# Shaping a helical minibinder against Immunity protein 50

Target, bacterial Immunity protein 50: MKYIAQIIEFNEDLEFILKIKVRNEILEVFSSSIPSCIDLKKNYLIDLEATIFDNYLIEKIHYPHQIKQIDNSLRYEIIGYLKEGKIDVNGLIFEDDILNRDFFYLDNNTVKWTIDRINADFDDRD

Starting binder, 64 residues long: SKTEDILRDLVYYMFHLDPSIGQQFKDLVERGASLEEFEELAKKFSEKVQKAYQYFKKKIEENQ

The site spans strands and loops of the target. Its nonpolar side chains include L14, F16, I17, F30, F53 and L74, and around them lie the acids D13, E15, E28, D54, D71 and D116, the polar N72 and S73, and the basic R75 and R117. The binder faces this surface with helix 1 and helix 4.

All structures and outcomes here are computed, so they are plausible predictions that no measurement has checked. Each round makes one substitution in the template, meaning the best binder so far.

## Round 1: K to E at position 59

Changing K to E at position 59 is predicted to destabilize the complex severely. In helix 4, K59 forms a salt bridge with target E28 and lies against target N72, hydrogen bonding to its backbone. The variant cannot be placed reliably, so its contacts are unknown, but reversing the charge probably turns attraction to E28 into repulsion.

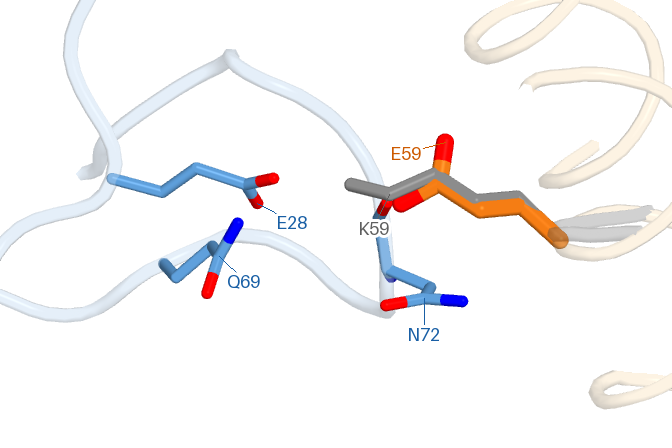
K to E at position 59, overlaid on the template's pose, with the old side chain gray, the new one orange, and target E28, Q69 and N72 blue. Each close-up shows one of several predicted models, with close polar atoms joined by dashes; the discussion ignores those that don't recur across predictions.

## Round 2: D to N at position 5

With D to N at position 5, the design is expected to be a stronger binder, and it becomes the template. In helix 1, D5 pairs with target R75 but sits close to the like charge of target D71. The neutral amide hydrogen bonds to both and still rests against R75. Relief from repulsion seems to outweigh losing the salt bridge and, elsewhere, the hydrogen bond from binder E62 to target N72.

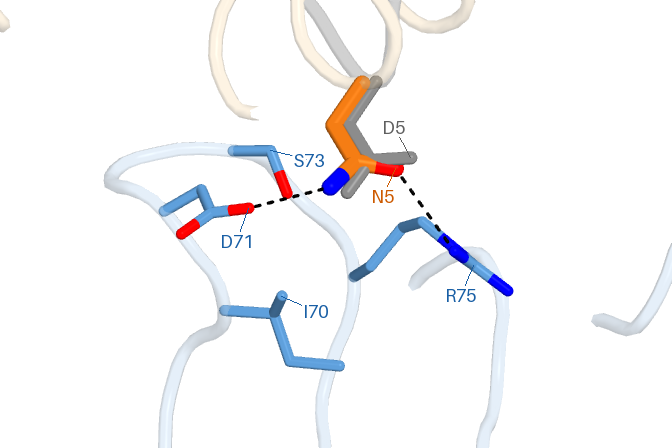
D to N at position 5, with target I70, D71, S73 and R75.

## Round 3: F to H at position 45

The substitution of F to H at position 45 is predicted to leave stability about the same, and it is not kept. Neither ring makes a lasting contact with the target from this binder loop. Binder E62 regains its hydrogen bond to target N72, to no evident benefit.

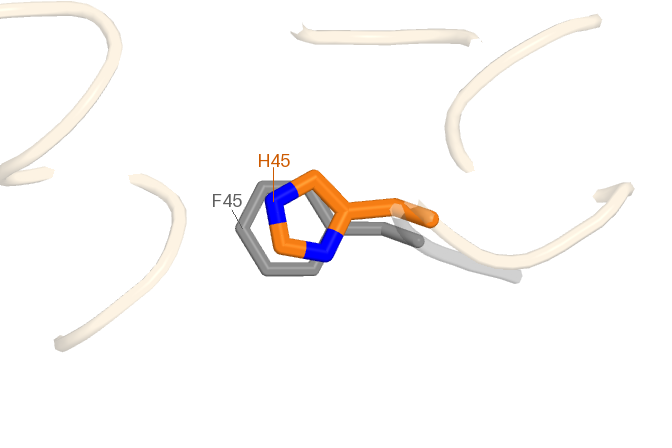
F to H at position 45, with no target residue near enough to draw.

## Round 4: N to S at position 63

After N to S at position 63, the design is expected to bind about as well as the template, which stays. Near the end of helix 4, N63 hydrogen bonds to the backbone of target D71, whereas the shorter serine only grazes D71 and N72. New hydrogen bonds between binder K59 and target N72 may compensate.

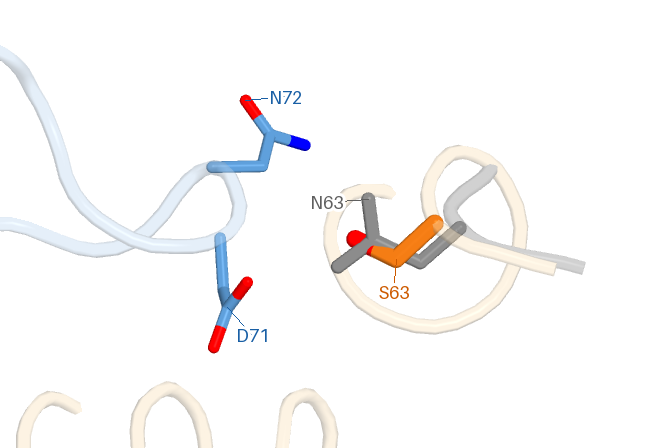
N to S at position 63, beside target D71 and N72.

## Round 5: H to D at position 16

Changing H to D at position 16 has little predicted effect on stability, so H16 remains. Both side chains reach from helix 1 to target F16 and F30. Aspartate adds a salt bridge to target R117, and binder E62 again bonds to target N72. The cost of holding a charge beside aromatic rings may cancel these gains.

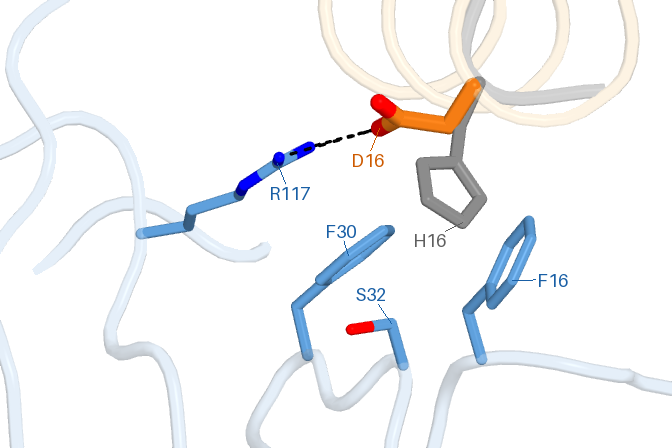
H to D at position 16, among target F16, F30, S32 and R117.

## Round 6: Y to W at position 13

The substitution of Y to W at position 13 is predicted to stabilize the complex and is carried forward. Like tyrosine, this helix 1 tryptophan nestles against target L14, F16 and I17 and hydrogen bonds to the backbone of target E15. Its larger ring plausibly covers the nonpolar patch more fully while still offering a donor, although binder L17 loses contact with target F16.

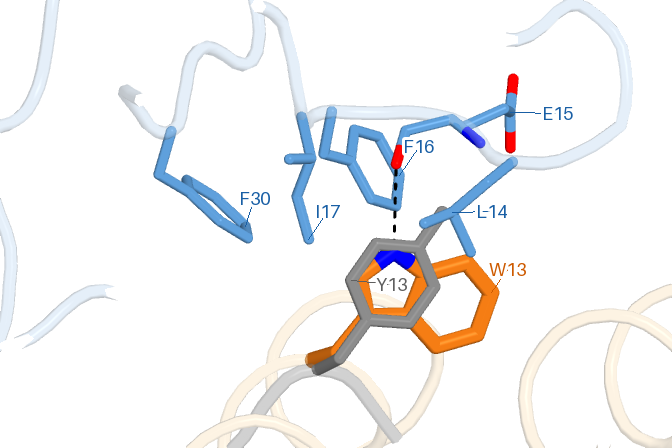
Y to W at position 13, with target L14, E15, F16, I17 and F30.

## Round 7: K to L at position 59

With K to L at position 59, the design is expected to be a much weaker binder and is dropped. Leucine only brushes target N72, losing both the hydrogen bond to its backbone and the salt bridge with target E28. Since a neutral replacement also fares badly, lysine's own interactions appear to matter, beyond any repulsion in round 1.

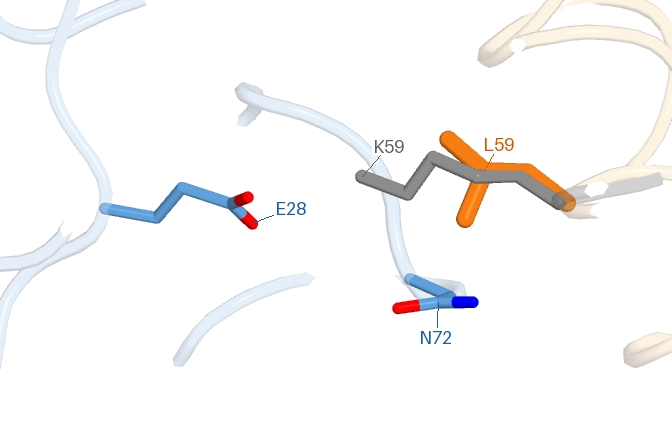
K to L at position 59, near target E28 and N72.

## Round 8: N to E at position 5

Changing N to E at position 5 is predicted to destabilize the complex greatly, and the template keeps N5. Glutamate forms a salt bridge with target R75 in place of asparagine's hydrogen bonds to target D71 and R75. It also returns a negative charge to the vicinity of D71, which probably adds to the cost.

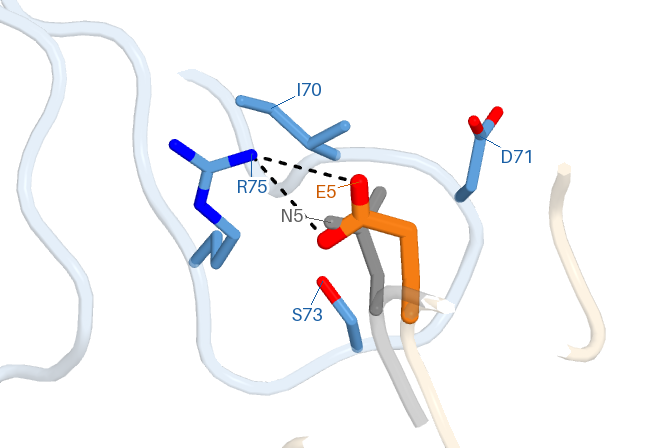
N to E at position 5, with target I70, D71, S73 and R75.

## Round 9: Y to F at position 12

The variant with Y to F at position 12 is expected to be a weaker binder and is set aside. This helix 1 ring still leans on target F53, but without a hydroxyl it cannot hydrogen bond to target D54. That is the visible difference, though one variant does not establish it as the cause.

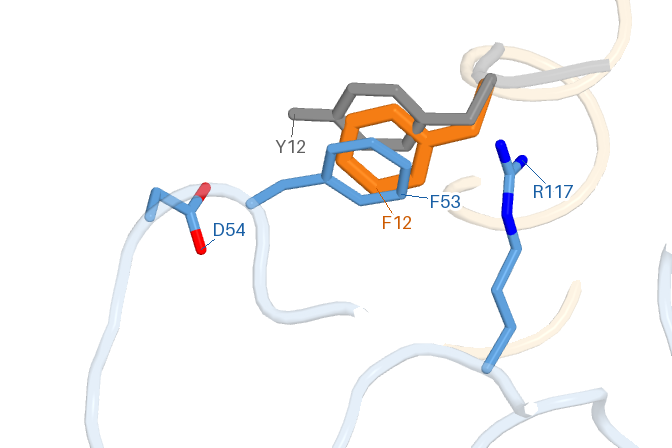
Y to F at position 12, beside target F53, D54 and R117.

## Round 10: N to A at position 5

The substitution of N to A at position 5 is predicted to destabilize the complex, so it is not adopted. Alanine touches target D71, but a methyl group cannot replace the amide's hydrogen bonds to target D71 and R75. An added bond from the backbone of binder K59 to target N72 apparently falls short of compensating.

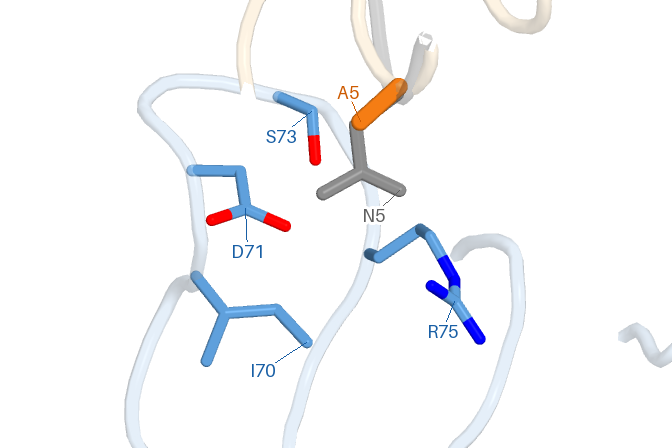
N to A at position 5, near target I70, D71, S73 and R75.

## Round 11: Y to M at position 12

With Y to M at position 12, predicted binding is essentially unchanged, and Y12 stays. Methionine keeps the contact with target F53 and gives up the hydrogen bond to target D54, just as phenylalanine does. Losing that bond therefore cannot alone explain round 9, and the contacts do not show why these replacements differ.

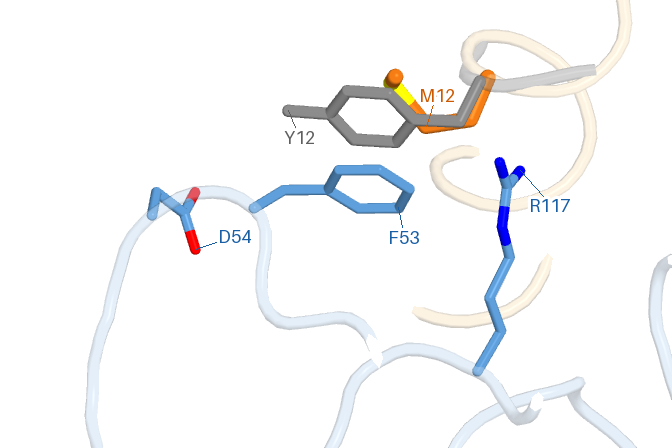
Y to M at position 12, with target F53, D54 and R117.

## Round 12: K to R at position 2

Changing K to R at position 2 is predicted neither to stabilize nor to destabilize the complex, and K2 is retained. At the start of helix 1, both residues lie against target D71, and arginine adds a salt bridge with it. Such a pair may be worth little at a helix end, where water can compete.

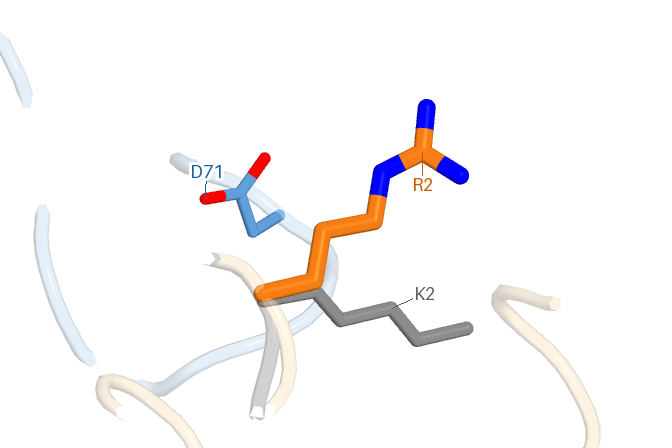
K to R at position 2, next to target D71.

## Round 13: N to Q at position 5

After N to Q at position 5, the design is expected to be a weaker binder, and the template stands. Glutamine touches target R75 but hydrogen bonds to neither it nor target D71, suggesting that the longer chain misplaces the amide. Contacts gained between binder Y55 and target I17, and between binder K59 and target N72, do not make up the difference.

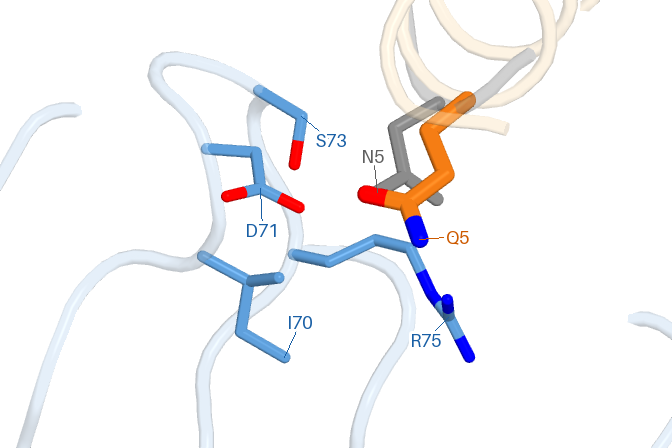
N to Q at position 5, among target I70, D71, S73 and R75.

## Round 14: I to V at position 6

The variant with I to V at position 6 is expected to be a comparable binder and is not carried forward. In helix 1, I6 rests on target S73, while the smaller valine only skims target D71, N72 and S73. Binder K59 also rearranges its hydrogen bonds with N72. Close packing at position 6 seems to contribute little.

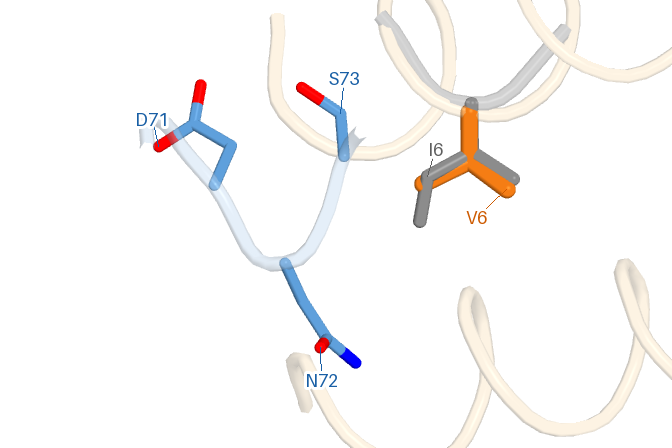
I to V at position 6, with target D71, N72 and S73.

## Round 15: N to S at position 5

Changing N to S at position 5 is predicted to destabilize the complex, so N5 remains. Serine preserves the hydrogen bond to target D71 but loses contact with target R75. It is probably too short to engage both partners.

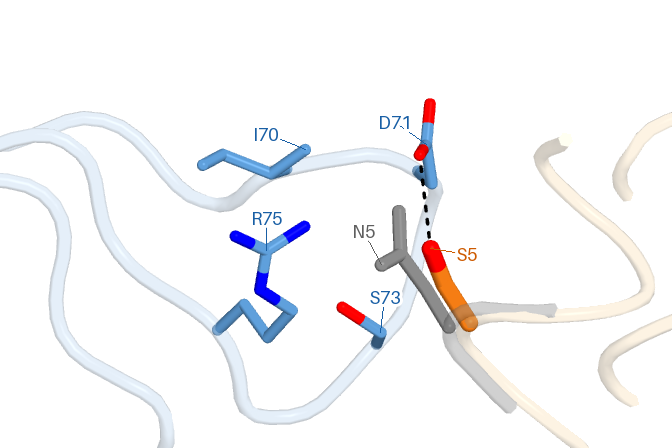
N to S at position 5, beside target I70, D71, S73 and R75.

## Round 16: D to S at position 9

With D to S at position 9, the design is expected to be a much stronger binder, and it becomes the template. In helix 1, D9 lies against target S73 and L74 and hydrogen bonds to the L74 backbone. Serine keeps the interactions with L74 but not the contact with S73.

Elsewhere, binder Y12 now touches target D116 and forms a backbone hydrogen bond to target R117, and binder W13 reaches target F30, although binder F56 leaves target I17. A small neutral residue likely costs less to bury than a carboxylate and lets the helix settle more snugly.

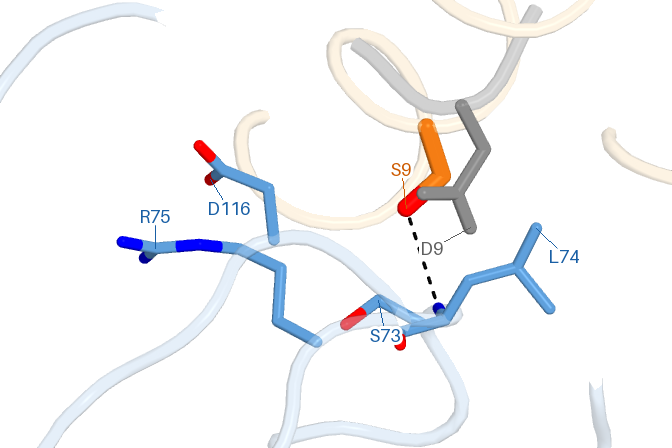
D to S at position 9, with target S73, L74, R75 and D116.

## Round 17: N to Y at position 5

The substitution of N to Y at position 5 is predicted to destabilize the complex and is discarded. The ring spreads over target I70, D71 and R75 without asparagine's hydrogen bonds, and binder Y12 loses its backbone bond to target R117. Broader contact appears to be a poor trade for well-placed polar groups here.

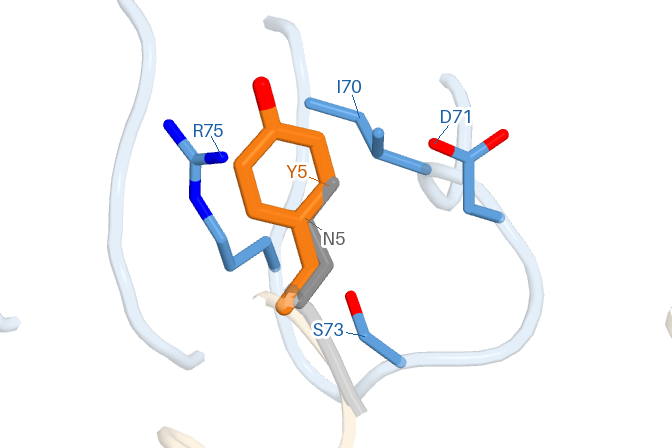
N to Y at position 5, near target I70, D71, S73 and R75.

## Round 18: N to E at position 5, alongside S9

On the template carrying S9, N to E at position 5 is expected to give a far weaker binder, and N5 is kept. Glutamate touches target I70 and R75 and pairs with the latter, but the hydrogen bond to target D71 is gone. As in round 8, the salt bridge seems unable to pay for placing an acid near D71.

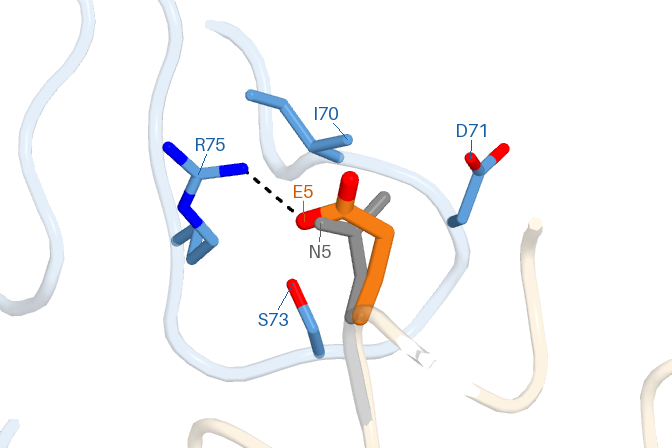
N to E at position 5, among target I70, D71, S73 and R75.

## Round 19: F to R at position 56

Changing F to R at position 56 is predicted to destabilize the complex sharply, leaving the template as it is. From helix 4, F56 presses against target L74. No dependable binding arrangement emerges for the variant, so its contacts cannot be read. A charged group is presumably ill suited to the nonpolar surface of target L14, I17 and L74.

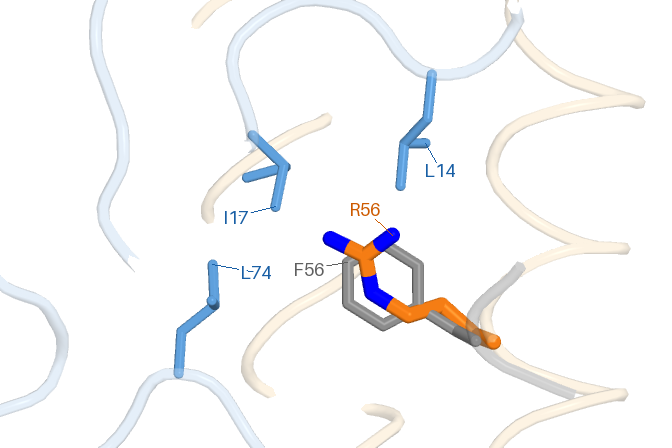
F to R at position 56, with target L14, I17 and L74.

## The resulting design

Best binder overall: SKTENILRSLVYWMFHLDPSIGQQFKDLVERGASLEEFEELAKKFSEKVQKAYQYFKKKIEENQ

It carries D to N at position 5, D to S at position 9 and Y to W at position 13, all on helix 1. It is expected to be a much stronger binder than the starting design, and its interface is predicted with confidence.

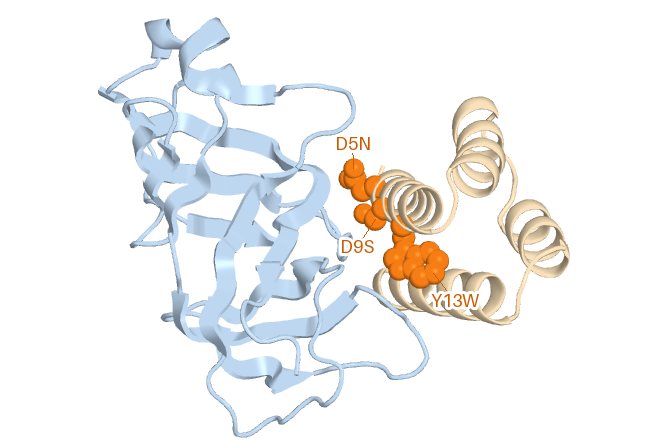
The whole final complex, with the target pale blue, the binder pale orange and the side chains that differ from the start as orange spheres.

## What this target wants from a binder

The predictions favor compact, neutral hydrogen bonding groups where helix 1 meets the target loop from D71 to R75. At binder position 5 they prefer asparagine, which bridges target D71 and R75, over every acidic, shorter or larger alternative tried. At position 9 they strongly prefer serine to aspartate against target L74.

Over the nonpolar surface, they favor large hydrophobic side chains on the binder: tryptophan at position 13 against target L14, F16, I17 and F30, phenylalanine at 56 against target L74, and tyrosine or methionine at 12 against target F53. At position 59 they favor lysine, which links target E28 and N72. Binder K48 and K51 pair with target E15 and D13, and binder Y55 hydrogen bonds to target E28, but these positions are untested. Binder positions 2, 6, 16, 45 and 63 each tolerate the one replacement tried.

The predictions argue against acids at binder positions 5, 9 and 59, leucine at 59, arginine at 56 and phenylalanine at 12. They also discourage adding a salt bridge for its own sake, since the new ones at positions 2, 5 and 16 bring no expected gain in binding.